Antibody Fv designs against a Pseudomonas ABM domain-containing protein

Target sequence: MTIEAVTTVKIRAREVDSKKVEDQLAMGAAVLSRAAGCLNCLYTRRFSRSPEWILSTYWVDRASMAENMSSHQMQDFIRDIYECSLEVDFRCFVADGK

Starting Fv sequence: VH: QVQLKQSGAELMKPGASVKISCKATGYDLTEYWMEWVKQRPGHGLEWIGEILAEIWFYNYNEKFKGKATLTADTSSNTAYMQLSSLTSEDSAVYYCARRDRRIYSEDSFKGFDFWGQGTSVTVSS VL: DIQLTQSPASLSASVGETVTITCRASGNVGKAVAWYQQKQGKSPQLLVYNTNSLADGVPSRFSGSGSGTQYSLKINSLQPEDFGNYYCQHHLRLTSTFGGGTKLELK

This is the structural model for those sequences.
């Protein structure tokens, strides 16, 4: 299968909120991993152990990414992340030439 | 040069719907939040909601849920707000404005730095 | 939900005077306060953000201050172009609220 789209979320939080963020990321990744057109979803913490993460979701096509991102489940997840974070940067990427 | 250009004034009947456009020039609208604000005479400024177009994220003031629907067309660099089931209470000037997308903390609010010229909506009583 | 109360609602002053407009929040809002000027028939324009940072192109006679629940916009040596409406705003995470406004009129 070919990856045609990627969603990323960069998150920075207060150290005291790290568990809240990781709980939300674990829940969101579980939901996203079952979404139609999702090839993989995982999150990683910055190597220095600072309270920073990246969640990456890999999509089979742009349509699957768009449909999922606009879903009520994703809207709730995005809202929950903003509520426990200091900085949040959501980005969507598409395969070049497509 | 950053500019937000809104569609023209609307005269509407009760119960109808209206869609207001806000075209961004001088920047990519996916790089900022688009904010929407209502202003009735004597009522000041009321925040309606916001959209982050790149990710299709919508966030509404509870008062305007069911009344306002925010959308965007990234290919035309244009944001939209639709108002449904119009009443005389909806007669107002509506503004679009942008906000920096990267920061969500109590330490870092840079305001709404550019505003559209406003769109007057008048609903006949 | 944070509510903002502006005072005074209306203020008369002469050119050259110094005026202060206040914005009181129903809870602690930190530095997340902005101020806007709106002249008759025009859209709002950002004056101050993050409590005390001047927006680009705003004259230094404007200044913001405050902390906790009490915030002020001060205008030194009023000019003819400063008359109009002023609004404070609080924004935190996914919620934005405006004050009721202050009308600044020429005495």
């Amino acid at each position: 299968m070919t990856i045609e789209a990627v969603t990323t979320v960069k998150i920075r939080a207060r150290e005291v909120d790290s568990k809240k963020v990781e709980d939300q990321l674990a829940m969101g990744a579980a939901v996203l991993s079952r979404a139609a057109g999702c090839l993989n979803c995982l999150y990683t913490r910055r190597f220095s152990r600072s309270p920073e993460w990246i969640l990456s979701t890999y999509w089979v096509d742009r349509a699957s990414m768009a449909e999922n991102m606009s879903s009520h489940q994703m809207q709730d997840f995005i809202r929950d992340i903003y509520e426990c974070s200091l900085e949040v940067d959501f980005r969507c990427f598409v395969a070049d030439g497509k | 040069q950053v500019q937000l250009k809104q569609s023209g004034a609307e005269l509407m009947k009760p119960g109808a719907s209206v869609k207001i456009s806000c075209k961004a020039t001088g920047y990519d609208l996916t790089e900022y939040w688009m904010e929407w604000v209502k202003q009735r005479p004597g009522h000041g400024l009321e925040w309606i909601g916001e959209i982050l177009a790149e990710i299709w994220f919508y966030n509404y003031n509870e008062k305007f849920k069911g009344k306002a629907t925010l959308t965007a067309d990234t290919s035309s660099n244009t944001a939209y707000m639709q108002l449904s089931s119009l009443t005389s209470e909806d007669s107002a000037v509506y503004y679009c404005a942008r906000r920096d997308r990267r920061i969500y903390s109590e330490d870092s609010f840079k305001g709404f730095d550019f505003w559209g010229q406003g769109t007057s909506v008048t609903v006949s009583s | 939900d944070i509510q903002l109360t502006q005072s005074p609602a209306s203020l008369s002053a002469s050119v050259g005077e110094t005026v202060t407009i206040t914005c009181r929040a129903s809870g602690n809002v930190g530095k997340a306060v902005a101020w806007y000027q709106q002249k008759q028939g025009k859209s709002p324009q950002l004056l101050v953000y993050n409590t005390n940072s001047l927006a680009d192109g705003v004259p230094s006679r404007f200044s913001g201050s405050g902390s906790g629940t009490q915030y002020s916009l001060k205008i030194n040596s009023l000019q003819p172009e400063d008359f109009g409406n002023y609004y404070c705003q609080h924004h935190l995470r996914l919620t934005s609220t405006f004050g009721g406004g202050t009308k600044l009129e020429l005495k």

The site on this ABM domain-containing protein spans a helical face, from M65 to E83, and an adjoining strand, L86 to C92. Binder residues are marked HC (heavy chain) or LC (light chain) and numbered sequentially along each chain; unmarked residues belong to the target. Initially, CDR-H2 lies against the helical face and the end of the strand, HC W33 and CDR-L3 gather around Y82, and HC E31 and HC R101 meet the strand's charged residues.

All structures and binding outcomes here are computed, and none has been measured. Each candidate is compared with the baseline, the best design up to that point.

HC F57R/Y58R is predicted to destabilize the complex. HC F57 packs on I78 and R79 in the baseline. The arginine replacing it keeps I78 and hydrogen bonds to Q75 but loses R79, while HC R58 gives up the tyrosine's backbone hydrogen bonds to Q75 and R79. Added positive charge near R79 may be unwelcome.

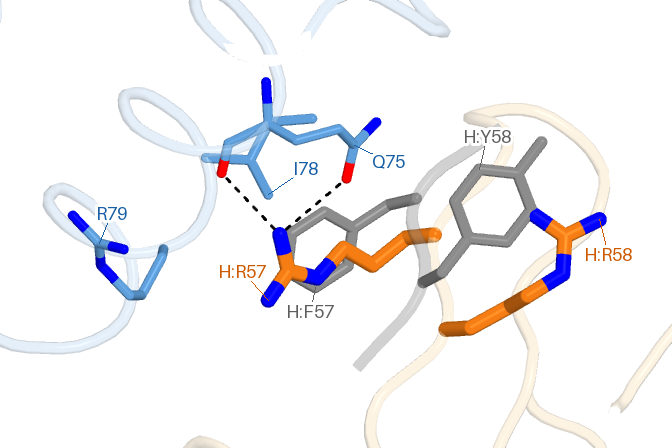
HC F57R/Y58R beside Q75, I78 and R79, with old side chains in gray, new ones in orange and target residues in blue. Throughout, dashed lines are the polar contacts of just the one model drawn; the discussion ignores those that don't recur across predictions.

HC F57Y/S105L with LC R93M is predicted to destabilize the complex greatly. No reliable binding arrangement emerges, so the new contacts are unknown. The mutations add a hydroxyl near I78 and R79, enlarge a serine that grazes L86, and remove an arginine that hydrogen bonds to the E83 backbone. Any of these could be responsible.

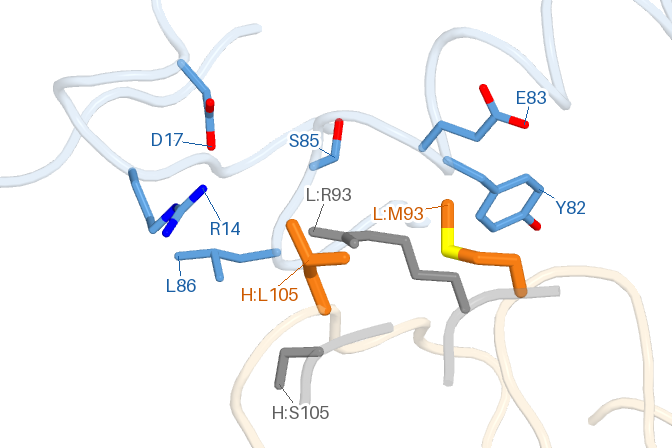
LC R93M and HC S105L near R14, Y82, E83 and L86.

With HC E31D/D107Y, the prediction is a more stable complex. The shorter acid at HC 31 keeps the salt bridge to R91, and neither residue at HC 107 makes a steady target contact in this comparison. HC I55 gains packing on I78, but the contacts otherwise say little about the improvement. Both mutations enter the baseline.

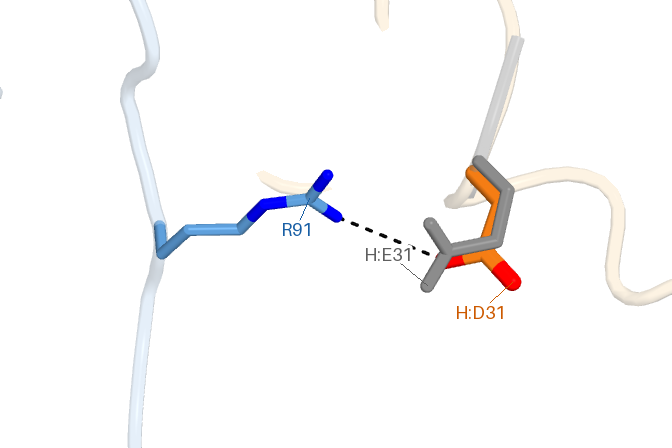
HC E31D beside R91.

HC Y58V/R101E is predicted to stabilize the complex. HC Y58 only brushes the helical face in this baseline, whereas the valine's backbone hydrogen bonds to Q75 and R79, and HC F57 gains Y82. HC R101 had hydrogen bonded to the F90 backbone while pressing against the like-charged R91; the glutamate has no steady contact. Relief of repulsion is an incomplete explanation, since HC R102 now sits against R91, and HC D31 and HC E54 lose their salt bridges to it. Better seating of CDR-H2 may contribute. Both mutations are carried forward.

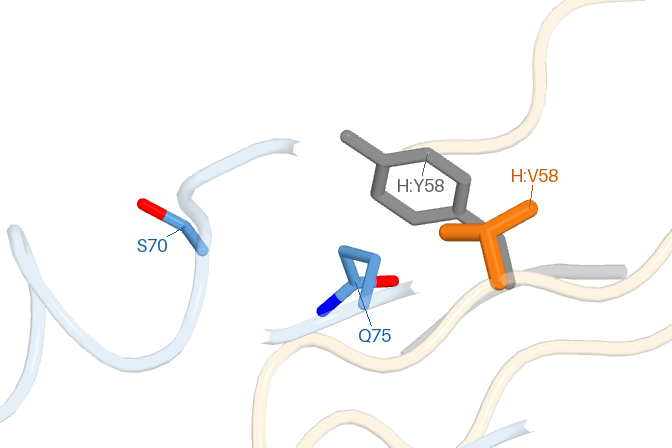
HC Y58V near S70 and Q75.

For HC F57L with LC L94I, a large destabilization is predicted, and the model cannot place the antibody with confidence. In the baseline, HC F57 packs against Q75, I78, R79 and Y82, and LC L94 against R79, Y82 and E83. Both replacements remain hydrophobic, which suggests that side-chain shape matters on this shared patch.

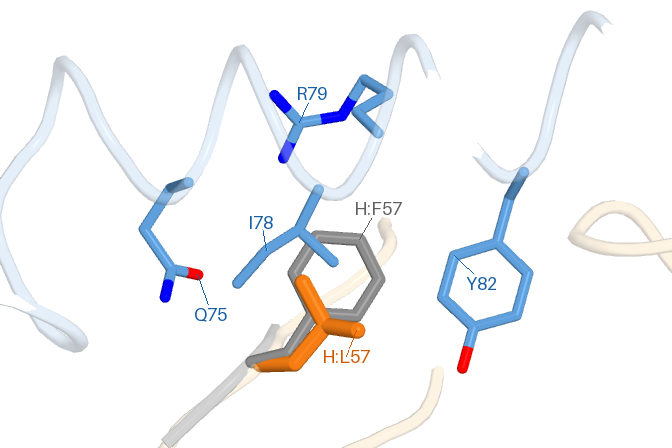
HC F57L laid onto the baseline pose, with Q75, I78, R79 and Y82.

HC F57I/Y104L is predicted to destabilize the complex severely, also leaving no dependable pose. Besides the ring at HC 57, it removes that of HC Y104, which packs on Y82, L86 and V88 while its backbone pairs with that of V88. Smaller aliphatic side chains may cover these surfaces poorly, though the two effects cannot be separated.

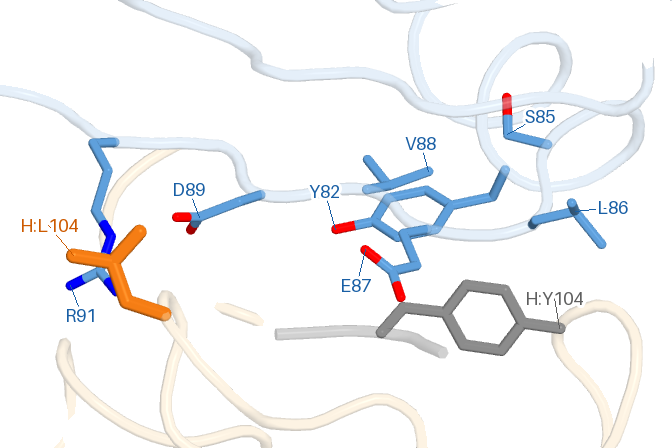
HC Y104L laid onto the baseline pose, with Y82 and the stretch from S85 to D89.

A less stable complex is predicted for HC Y104H/S105T. Histidine preserves the packing on Y82 and V88 and the backbone hydrogen bond, but loses L86. Threonine packs on E87, which the serine only skims, and HC F57 loses Q75. The smaller, more polar ring plausibly suits this hydrophobic surface less well than tyrosine.

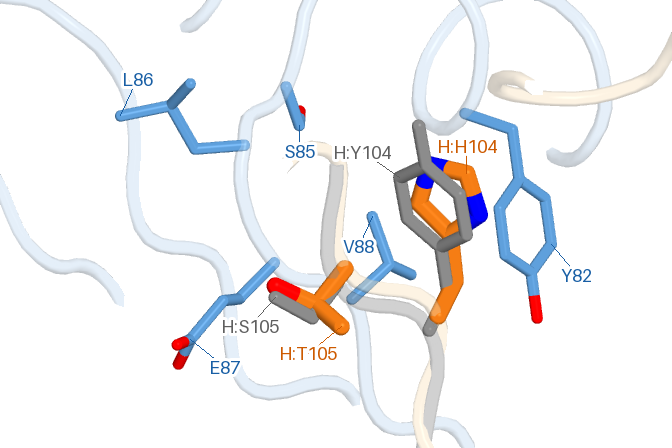
HC Y104H/S105T beside Y82, L86, E87 and V88.

HC W56F/V58Y is predicted to leave stability about unchanged. Phenylalanine keeps the tryptophan's packing on A66 and M69 and its backbone hydrogen bond to Q75, but no longer reaches M65 or S70. LC L94 also loses E83. Tyrosine at HC 58 makes the same backbone hydrogen bonds as valine, so these do not require a particular side chain. The baseline keeps HC W56 and HC V58.

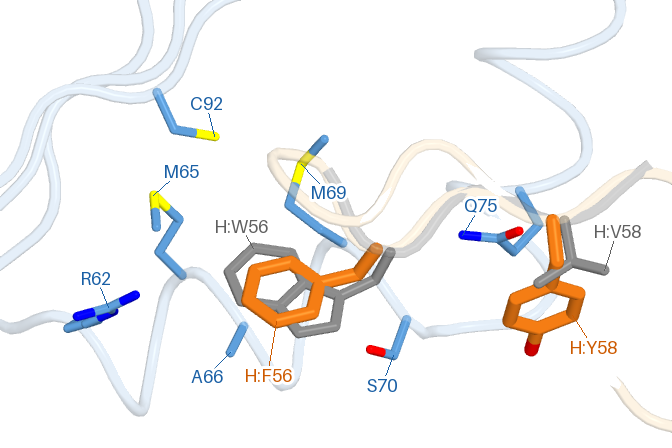
HC W56F/V58Y with M65, A66, M69, S70 and Q75.

HC L52F with LC V29I/K31R is predicted to stabilize the complex. The leucine lightly touches Y82, and the phenylalanine lightly touches both Y82 and F90. Neither CDR-L1 position contacts the target steadily, before or after. The larger ring may fill space near the target's aromatics or support CDR-H2, but such faint contacts do not establish a cause. All three mutations join the baseline.

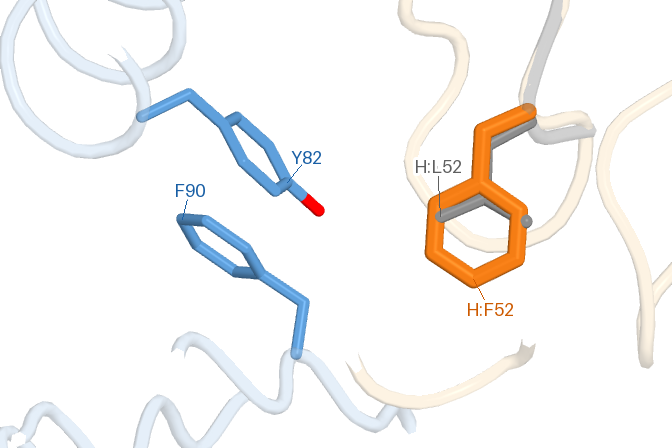
HC L52F near Y82 and F90.

The prediction for HC I55D/F57W/I103Q is a much less stable complex, with no trustworthy placement. HC I55 packs on I78 and F90 in the baseline, where an aspartate would probably be costly to bury. Tryptophan may crowd the helix at HC 57, and glutamine replaces a CDR-H3 isoleucine that rests on D89.

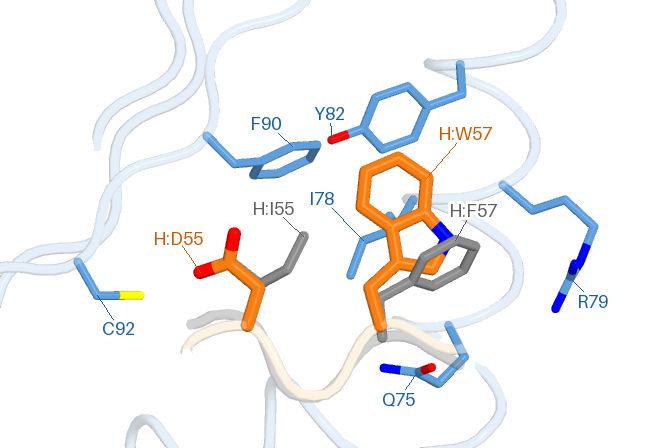
HC I55D/F57W laid onto the baseline pose, with I78, R79, Y82 and F90.

HC F52L/E101R, which restores two starting residues, is predicted to destabilize the complex strongly. HC R101 forms a salt bridge with D89 and a hydrogen bond to the F90 backbone, and HC D31 and HC E54 regain their salt bridges to R91. However, the arginine again lies against R91, displacing HC R102 from that contact, while HC I103 loses D89 and HC 52 loses F90. The added polar contacts evidently do not compensate for the other changes.

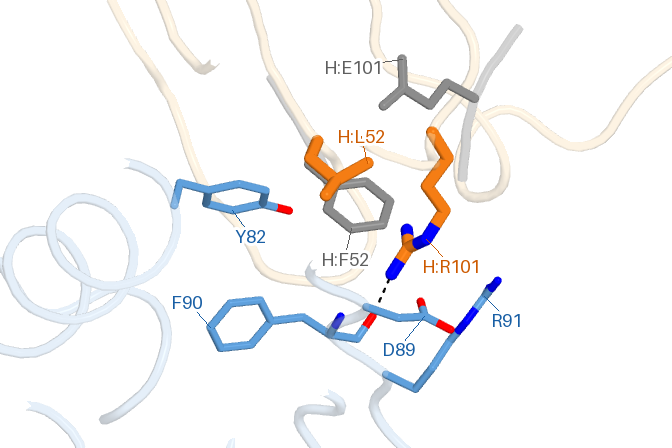
HC F52L/E101R with Y82, D89, F90 and R91.

HC F52E/Y104R/S105R is predicted to destabilize the complex by a wide margin. The glutamate makes no steady contact, and HC R104 merely grazes L86 and E87, losing the tyrosine's packing and its backbone bond to V88. HC R105 gains a salt bridge with E87, which seems a poor exchange for two aromatic rings near Y82.

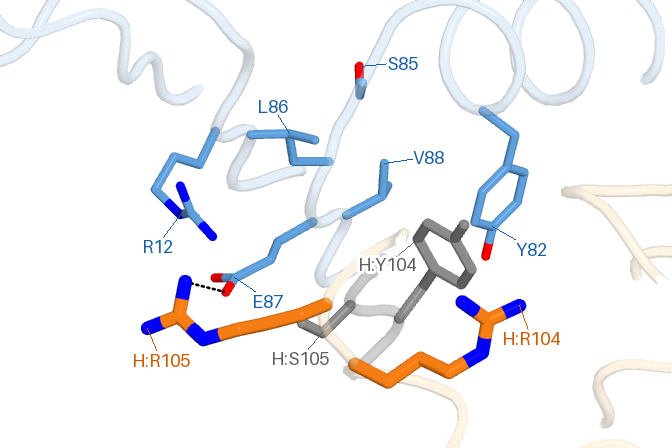
HC Y104R/S105R with Y82, L86, E87 and V88.

Combining HC F52L/E106L gives a large predicted loss of stability. HC E106 forms a salt bridge with R14, packs on L86 and pairs with its backbone; leucine keeps only a faint touch on L86. HC Y104 also loses L86 and V88, suggesting that CDR-H3 loosens from the strand, although HC R102 gains a salt bridge with D89. The accompanying loss of the HC 52 ring may share the blame.

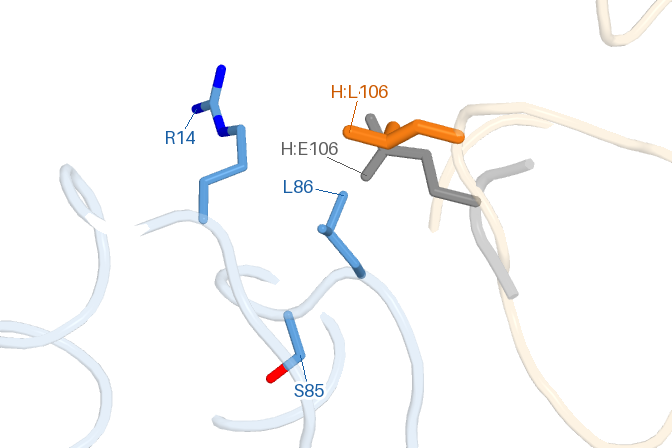
HC E106L beside R14, S85 and L86.

HC Y104R/E106F is predicted to destabilize the complex. Here both backbone hydrogen bonds, to V88 and L86, survive, with HC R104 packing on Y82 and HC F106 on L86. The R14 salt bridge and the tyrosine's packing on L86 and V88 are lost. Intact backbone pairing may explain why the setback is smaller than in the earlier candidates carrying HC Y104R or HC E106L, but those also mutate HC F52.

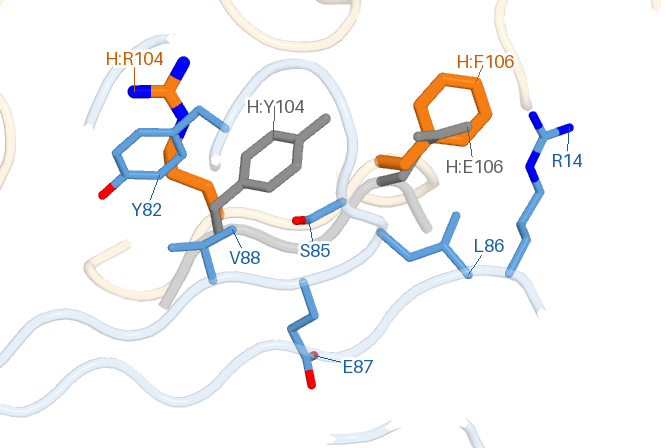
HC Y104R/E106F with R14, Y82, L86 and V88.

For HC F57Y/S105R, the complex is predicted to be destabilized. Tyrosine keeps the phenylalanine's packing on Q75, I78 and R79, and arginine gains a salt bridge with E87. Elsewhere, HC R102 pairs with D89, but HC Y107 loses the packing on L86 that it has in this baseline, and LC L94 loses E83. The contacts do not clearly account for the decline.

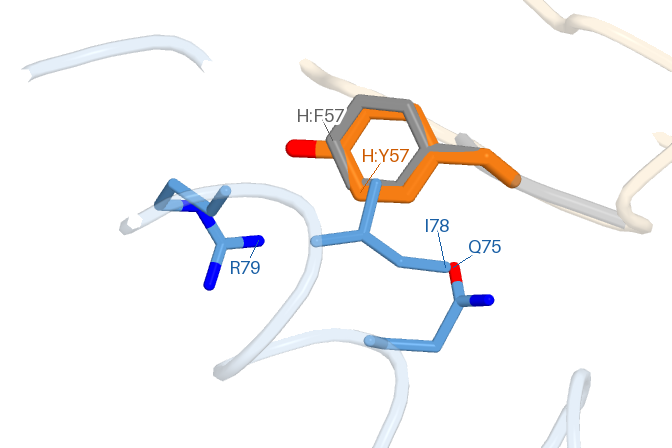
HC F57Y beside Q75, I78 and R79.

HC F52Y/I55L/F57V is predicted to destabilize the complex sharply, and its position on the target is unresolved. It adds a hydroxyl near Y82 and F90, shifts the branching of the side chain lying on I78 and F90, and removes the ring against the helix. Together, these changes may spoil the fit of CDR-H2.

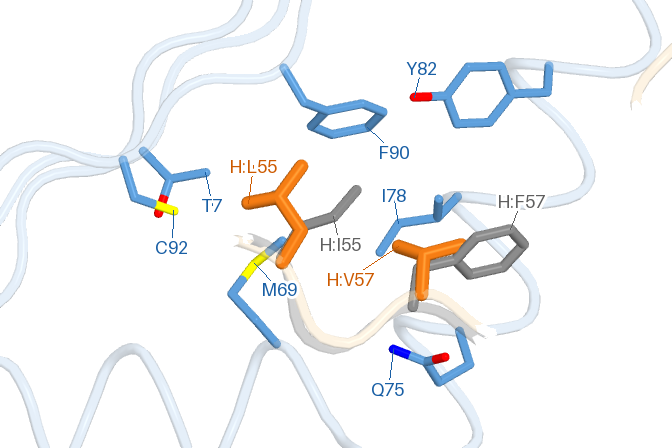
HC I55L/F57V laid onto the baseline pose, with M69, Q75, I78, Y82 and F90.

The best design overall carries HC E31D/L52F/Y58V/R101E/D107Y and LC V29I/K31R. It is predicted to form a far more stable complex than the starting Fv, with a confidently modelled interface.

Final Fv sequence: VH: QVQLKQSGAELMKPGASVKISCKATGYDLTDYWMEWVKQRPGHGLEWIGEIFAEIWFVNYNEKFKGKATLTADTSSNTAYMQLSSLTSEDSAVYYCARRDERIYSEYSFKGFDFWGQGTSVTVSS VL: DIQLTQSPASLSASVGETVTITCRASGNIGRAVAWYQQKQGKSPQLLVYNTNSLADGVPSRFSGSGSGTQYSLKINSLQPEDFGNYYCQHHLRLTSTFGGGTKLELK

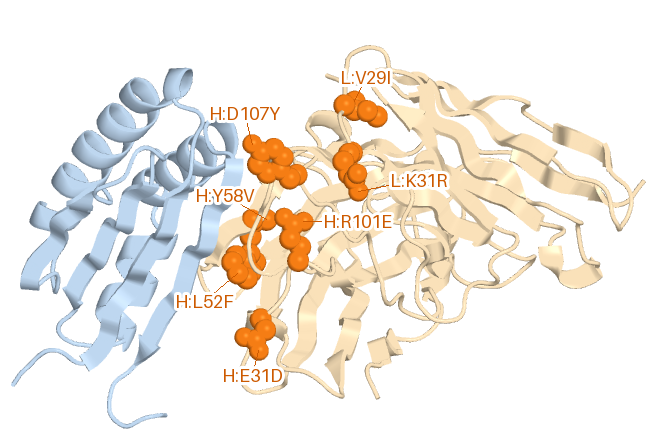
The whole final complex, with the target in pale blue, the binder in pale orange and side chains that differ from the start as orange spheres.

The predictions favor a binder that covers the helical face with well-fitted hydrophobic side chains and pairs its backbone with the strand. Since mutations always come in groups, each positional preference is an inference. In CDR-H2, the favored residues are phenylalanine at HC 57 against Q75, I78 and R79, isoleucine at HC 55 against I78 and F90, and phenylalanine at HC 52 near Y82. HC 56 suits an aromatic ring against A66 and M69, while HC 58 contributes through its backbone and accepts valine or tyrosine. HC W33 and LC L94 complete the packing around Y82, and HC E54, HC N59 and LC R93 supply hydrogen bonds to C92, R79 and E83, respectively.

In CDR-H3, the predictions favor tyrosine at HC 104 over Y82, L86 and V88, and glutamate at HC 106 facing R14, with their backbones bonded to V88 and L86. They also lean toward glutamate at HC 101, serine at HC 105 and tyrosine at HC 107. They argue against replacing HC F52, HC F57 or HC Y104, putting charge on the hydrophobic patches, or giving up packing for salt bridges to E87, D89 or R91.